Client: What chemical problem does this site on the transcriptional regulator TctD, from Pseudomonadota, pose for an antibody Fv?

Consultant: It mixes greasy strand residues and an exposed helix tyrosine with charges of both signs. A binder has to cover the nonpolar surface without stranding those charges. The structures and outcomes here are all computed, with no experimental measurement behind them.

Client: The target sequence is: MLDLAPRELALLQALMARPGHAVSKEHLFEQVFPGAEDVQYEAIEVVAYRLRKKLAHSGVMLVTLRGLGYLLKVAT

The starting Fv is: VH: QVHLQQSGAELLRPGTSVKMSCKASGYDFTWHYIGWTKQRPGHGLEWIGDIFPEVGLTNYNEKFKGKATLTADKSSSTAYMQFSSLTSEDSAIYYCARTPPADLGLFYYVYWGQGTSVTVSS VL: DIILTQDELSNPVTSGESVSISCRSSKSLLRPAGLNKLNWFLQRPGQSPQLLIYLASNRASGVSDRFSGSGSGTDFTLEISRVKAEDVGVYYCQQDIETPLTFGGGTKLEIK

In silico complex, binder last:
């Protein structure tokens, strides 16, 4: 069903580890890009954007919580 | 199909409060931000803030912090905006509007309510 | 706060002509995914705003192909071809790259 790139899978897994909780961009960046020296923080936004597109119509939404980070929402 | 129905016009005195409503229908209320804008004659459009009803997360334009309070009632699919300490500068048309689904990270307004006219007079 | 500047149209436009409306931003509206977070609205007299263009160049559903958006970064343009009476109103650009969301001052389109 979903064909996720490694970084997209890492992001999804990081959010699934804290279901229903907001996770900051900084925390997610460290989980998705561990030890990265040449990667800008904006890279997490690109990964999130791509993951959102692949989650479309899946019953799961990657919610942007402006000023806080991201949250997974499951459709009811 | 998607519809945002705003509460009726208000005529109020300075120093009082007003709470206006925006009832949503035709979509899942918990998947979208609802934003609020102010329009005074000759002043264009001014963003007040928004709310994500699923969790009640609010973001305010600093200009309106302490003045505006945004809430949402998921059970009635209704968003509210309360203004306190009204002055003549608060006389305006206030619109609610809905974004695309919050999973897109896009915050432009696709559907708009019809507006609530507020007049503050002594 | 991001300031969006829109120029005024100098005179009413003749029906059937094309018109360009500009919007300049005090800060780049371009995000890493190549998305320009700039949107265009039309507010006709006595009506609520109507979304015309999102992400600089995408027409909203049901919007005539006479409207097109272009630009990137800080300079954006709304083109209206074959202007009709129904196009009369005030055109606003709006940025959604950061809070507070801000609108341009508006550009009034009138037909002579």

Consultant: Numbering runs sequentially along each chain. HC and LC mark the binder's heavy and light chains, and unprefixed residues belong to the target. Each candidate is compared with the parent, the best design so far.

Client: If HC L57I, HC F107V and LC L35F were the only differences from the parent, would binding remain the same?

Consultant: No, it is predicted to decrease. In the parent, HC L57 rests against L65 and L68, HC F107 against T64 and R66, and LC L35 against Y49. All change shape together, and the candidate has no reliable pose to show which matters.

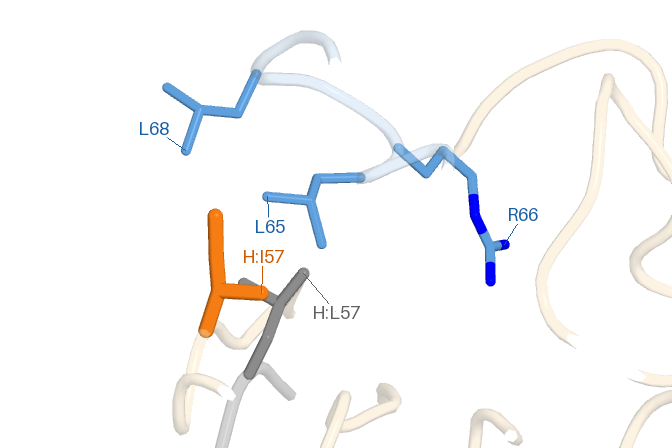
HC L57I beside target L65, R66 and L68, with the old side chain gray, the new one orange and target residues blue. In every panel, a dashed line is a polar contact in that particular model; the text goes by what most predictions agree on, which may be fewer bonds.

Client: Suppose HC W31V, HC L57M and HC F107V were introduced. What would happen to binding?

Consultant: It is expected to weaken. HC W31 covers M61 and A75 in the parent. Trading both it and HC F107 for small valines plausibly sacrifices buried surface, though the new contacts are uncertain.

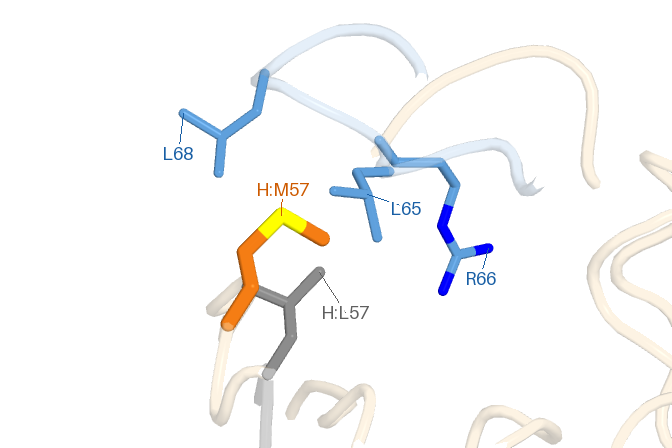
HC L57M near target L65, R66 and L68.

Client: Does the candidate with HC F52M and HC L106F bind less well than the parent?

Consultant: Yes, less well, by prediction. The parent's HC F52 lies on V63 and L65, while HC L106 has no lasting contact. Flexible methionine may cover that patch less well than a ring, but no dependable pose supports this.

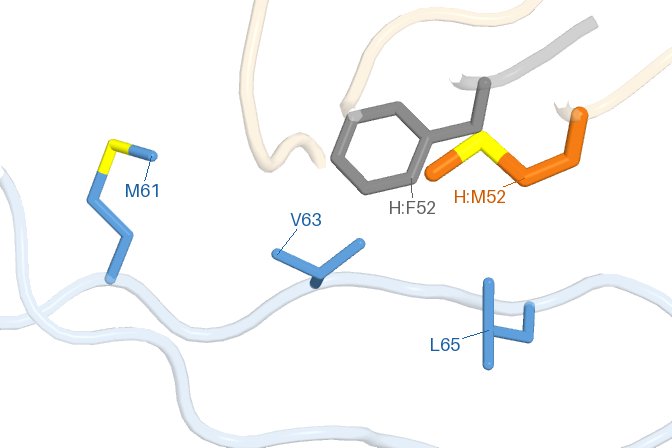
HC F52M with target M61, V63 and L65.

Client: Help me understand how HC D50Y, HC A102G and LC A33G affect recognition.

Consultant: Predicted recognition suffers. Tyrosine cannot reproduce the salt bridge from HC D50 to R66. The glycines might also loosen the backbone hydrogen bond from HC A102 to T64 and the packing of LC A33 on Y49. The candidate's placement is unresolved.

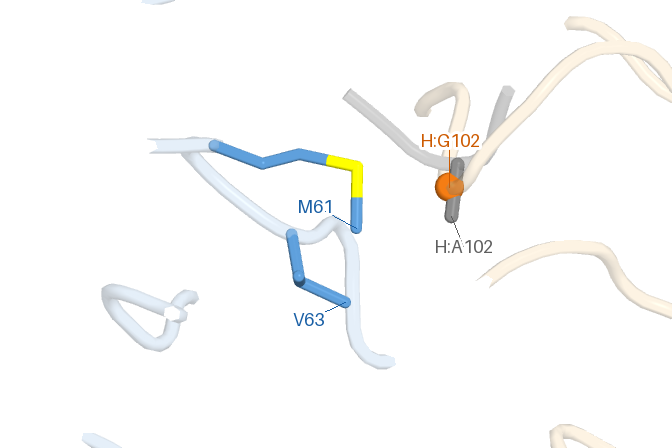
HC A102G, overlaid on the parent's pose, near target M61 and V63.

Client: Up, down or flat: how do HC T30N, HC D50Y and HC F52Y affect binding?

Consultant: Down, as modelled, with no trustworthy pose. The charge facing R66 again disappears, a hydroxyl joins the ring at greasy V63 and L65, and HC T30, which hydrogen-bonds to K73, is replaced. Any of these could be costly.

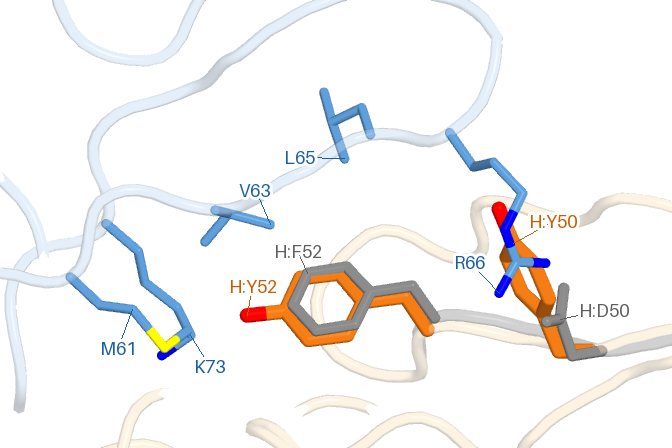
HC F52Y and HC D50Y, overlaid on the parent's pose, with target V63, L65 and R66.

Client: With only HC D50Q, HC D103S and HC F107L changed, would binding stay the same?

Consultant: No, computed binding falls. The parent's HC D103 touches M61 and hydrogen-bonds to R52 through backbone. Removing its charge and that of HC D50 probably suits this basic region poorly, but the ring beside R66 goes too, and the geometry is unclear.

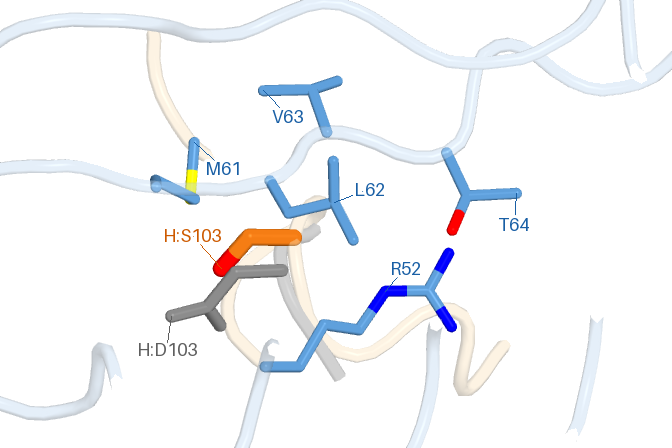
HC D103S, overlaid on the parent's pose, near target R52, M61 and T64.

Client: Suppose we introduce HC P101D, HC L104T and HC L106F. What happens?

Consultant: Binding is predicted to improve, making this the parent. HC F106 reaches Y49, which the leucine did not. HC D101 has no stable contact, and HC T104 only grazes R52, as before. Elsewhere, K73 exchanges its hydrogen bond with HC T30 for a salt bridge with HC D28, and HC W31 moves from M61 and A75 to V63 and L71. The new aromatic contact may help, although HC L106F also appeared in the unsuccessful pairing with HC F52M.

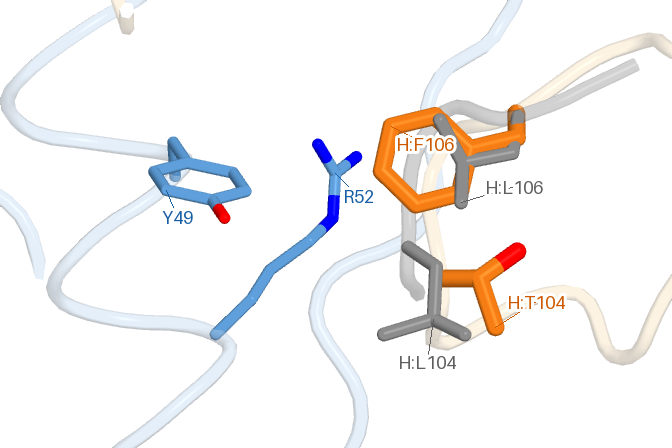
HC L104T and HC L106F with target Y49 and R52.

Client: Does the candidate with LC P32V and LC A33F bind less well?

Consultant: Yes, the prediction is weaker. LC P32 skims E42, E45 and V46 in the parent, and LC A33 sits against Y49. Phenylalanine may be too large there, though the candidate cannot be placed with confidence.

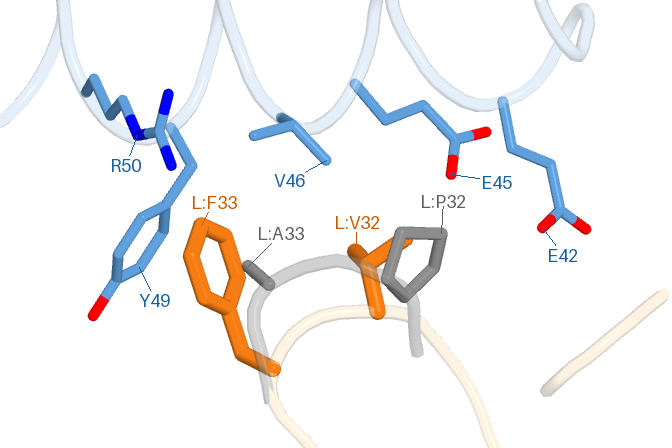
LC A33F and LC P32V with target E42, E45, V46 and Y49.

Client: I wonder what HC H32Y and HC F52M do to recognition.

Consultant: It suffers in the model. HC H32 has no persistent target contact, so any effect there may be indirect. The ring on V63 and L65 is lost again, but an uncertain pose leaves the cause open.

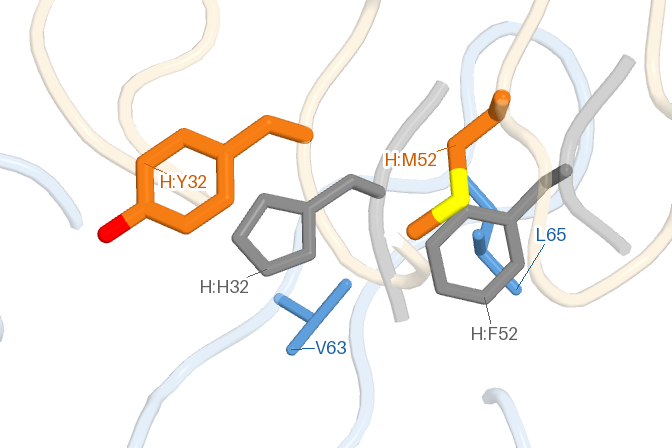
HC F52M and HC H32Y near target V63 and L65.

Client: Up, down or flat for HC H32Y with HC T104L?

Consultant: Sharply down, by prediction. This restores the original leucine where HC T104 brushes R52. Neither position contributes much direct contact in the parent, and no convincing pose emerges, so contacts do not explain the drop.

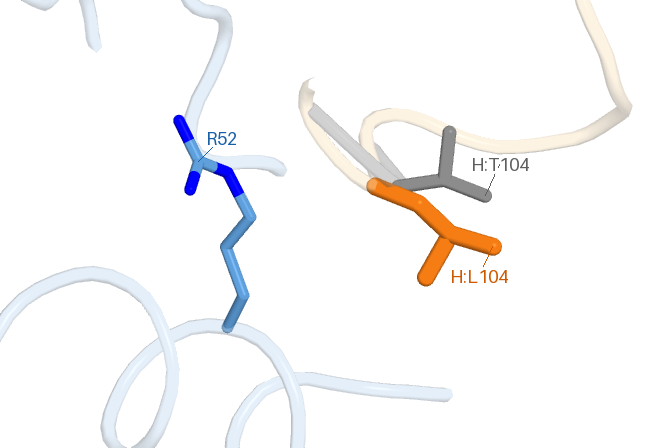
HC T104L beside target R52.

Client: If HC D28S and LC A33T were the only differences, would binding be unchanged?

Consultant: No, it is expected to increase, and both swaps carry forward. LC T33 keeps Y49 and adds V46, while HC S28 gives up the salt bridge to K73. A modest branched side chain may fill the space against the helix better, though neither swap is tested alone.

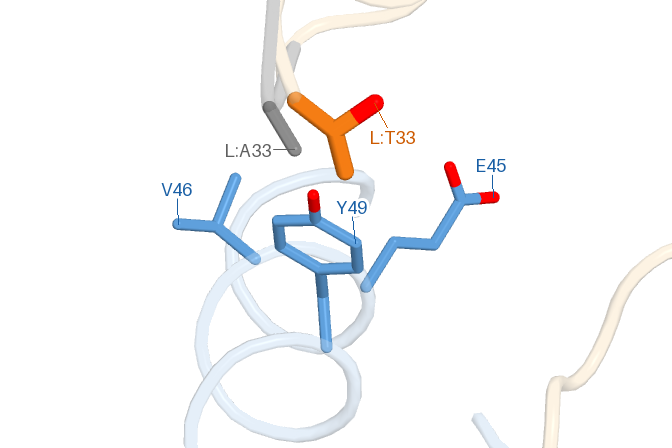
LC A33T with target E45, V46 and Y49.

Client: Suppose HC Y33K, HC F107W and LC P32A go in. What becomes of binding?

Consultant: It is predicted to weaken greatly. The parent's HC Y33 hydrogen-bonds to the backbone of T64 and R66 and leans on R66. Lysine would bring like charge near that arginine, and tryptophan could crowd it. Without a credible pose, both ideas are inferences.

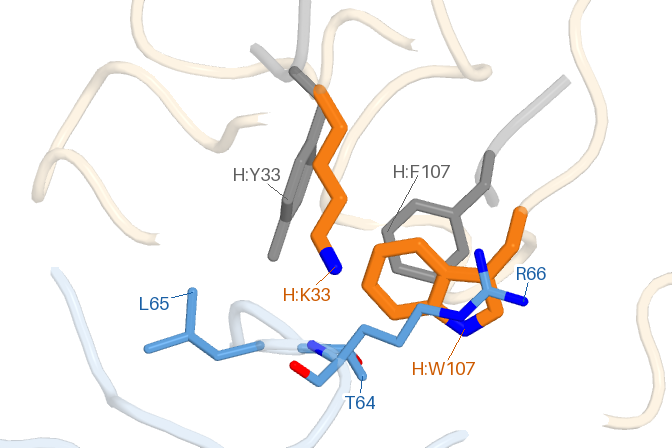
HC Y33K and HC F107W with target T64, L65 and R66.

Client: Do HC H32Y and LC P32V together bind less well than the parent?

Consultant: Yes, modelled binding is lower. LC V32 settles against E42 and V46, which proline only skimmed, and HC Y32 still makes no lasting contact. The added packing does not explain the result. Every candidate with HC H32Y has lost ground, but always alongside another swap.

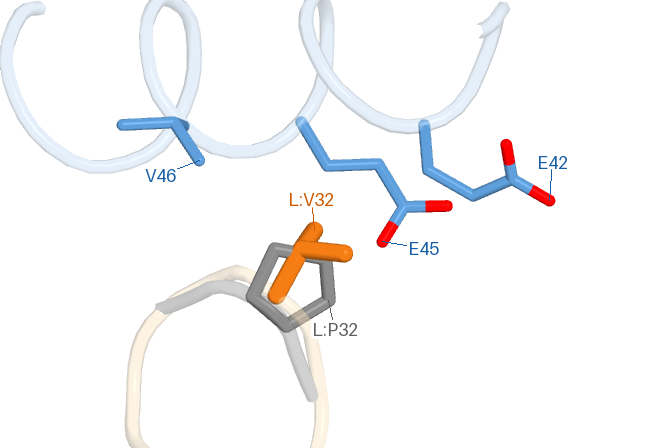
LC P32V with target E42, E45 and V46.

Client: How do HC F52M, HC F107I and LC P32V affect recognition?

Consultant: Computed recognition suffers. HC M52 keeps L65 but loses V63, and HC I107 keeps R66 but loses T64. HC N59 also leaves R66, while LC V32 hardly meets the helix. The rings seem to span neighbouring residues in a way these aliphatic replacements do not.

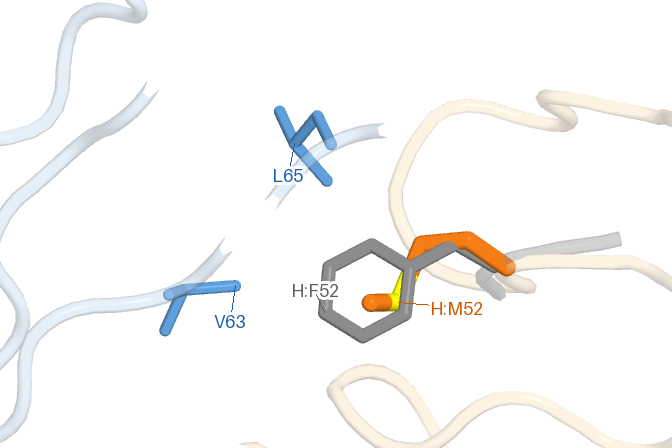
HC F52M with target V63 and L65.

Client: Up, down or flat with HC W31D, HC Y33M and HC N59D?

Consultant: Far down, as predicted. In the parent, HC W31 covers V63, L71 and K73, a largely greasy surface ill suited to aspartate. Methionine lacks the hydroxyl of HC Y33. Any benefit from an acid at HC 59, beside R66, cannot be judged, and the pose is unreliable.

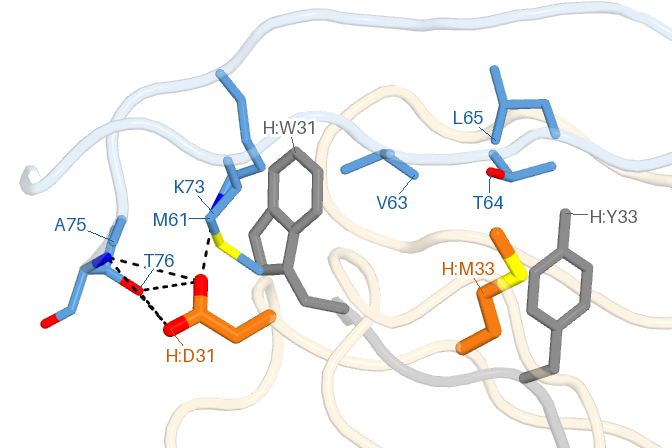
HC W31D and HC Y33M with target V63, T64, L65 and K73.

Client: If only HC H32Y and LC T33F changed, would binding hold steady?

Consultant: No, a large decrease is predicted. LC T33 fits against V46 and Y49, where a phenyl ring may again lack room. The new arrangement is undetermined, and HC H32Y could share the blame.

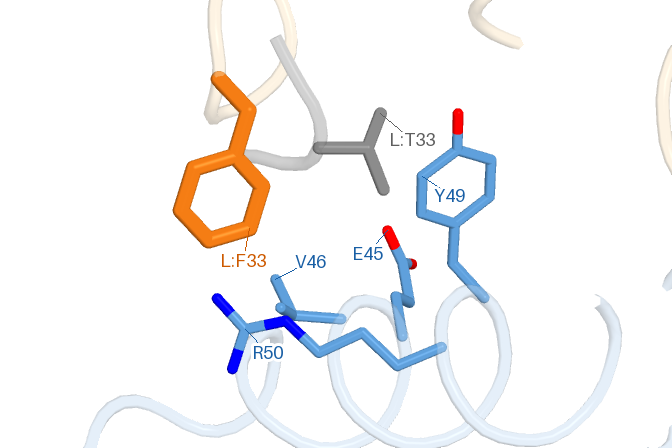
LC T33F, overlaid on the parent's pose, with target E45, V46 and Y49.

Client: Suppose HC D50E, LC R31S and LC L35V were introduced. What then?

Consultant: Binding is expected to improve, and this becomes the parent. HC E50 retains the salt bridge to R66, while LC S31 and LC V35 surrender contacts with E45 and Y49, respectively. HC N59 switches from packing against R66 to hydrogen-bonding with its backbone. Backbone hydrogen bonds also return from HC A102 to T64 and from HC D103 to R52. The longer acid or the trimmed light chain may let the heavy chain seat better.

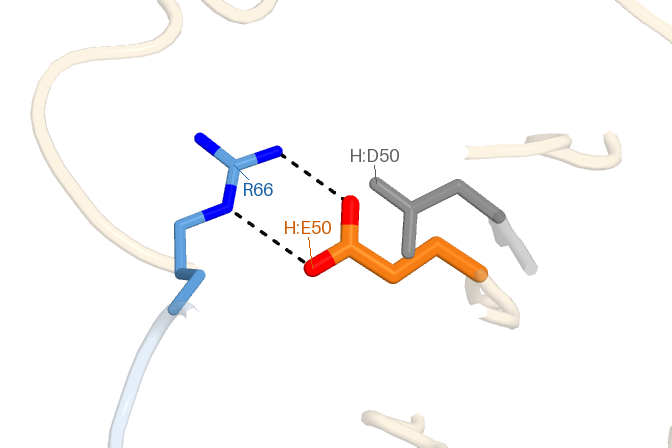
HC D50E with target R66.

Client: Does the candidate with HC L57I, HC T104N and LC L101M bind less well?

Consultant: Yes, according to the prediction. HC I57 adds L68 to its L65 contact, LC M101 presses more fully on R66, and HC N104 still just brushes R52. However, HC Y33 and HC A102 both lose their hydrogen bonds to the T64 backbone, which probably outweighs the extra packing.

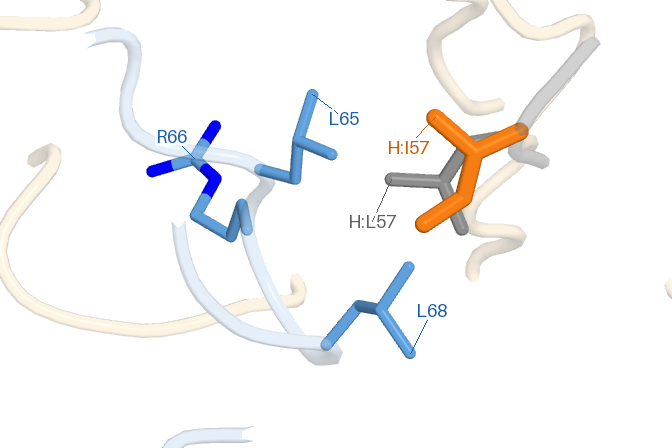
HC L57I with target L65, R66 and L68.

Client: Which design comes out best overall?

Consultant: The one carrying HC D28S, HC D50E, HC P101D, HC L104T, HC L106F, LC R31S, LC A33T and LC L35V. It is predicted to bind far better than the start, with moderate confidence in its interface.

Its sequence is: VH: QVHLQQSGAELLRPGTSVKMSCKASGYSFTWHYIGWTKQRPGHGLEWIGEIFPEVGLTNYNEKFKGKATLTADKSSSTAYMQFSSLTSEDSAIYYCARTPDADTGFFYYVYWGQGTSVTVSS VL: DIILTQDELSNPVTSGESVSISCRSSKSLLSPTGVNKLNWFLQRPGQSPQLLIYLASNRASGVSDRFSGSGSGTDFTLEISRVKAEDVGVYYCQQDIETPLTFGGGTKLEIK

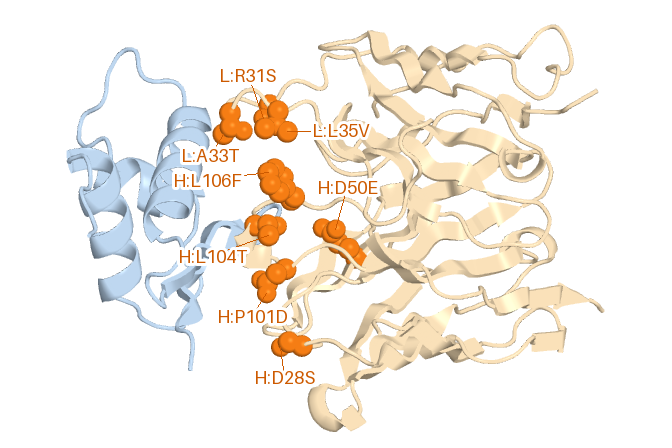
The final complex, with the target pale blue, the binder pale orange and side chains that differ from the start as orange spheres.

Client: So what does this target want from a binder?

Consultant: The predictions favor an acid at HC 50 for R66, with HC Y33, HC F107 and LC T99 packed around that arginine. They favor hydrogen bonds to the target backbone, at T64 from HC Y33 and HC A102, and at R66 from HC Y33 and HC N59. The greasy strand surface suits aromatic HC W31 and HC F52, supported by HC L57. In the final model, acidic HC D101 and HC D103 pair with K73, while compact LC T33 meets V46 and Y49.

They disfavor neutralising HC 50, replacing the interface rings, putting a bulky ring at LC 33, and gaining packing at the expense of the T64 hydrogen bonds. Since every swap comes with others, these preferences remain inferences from combinations.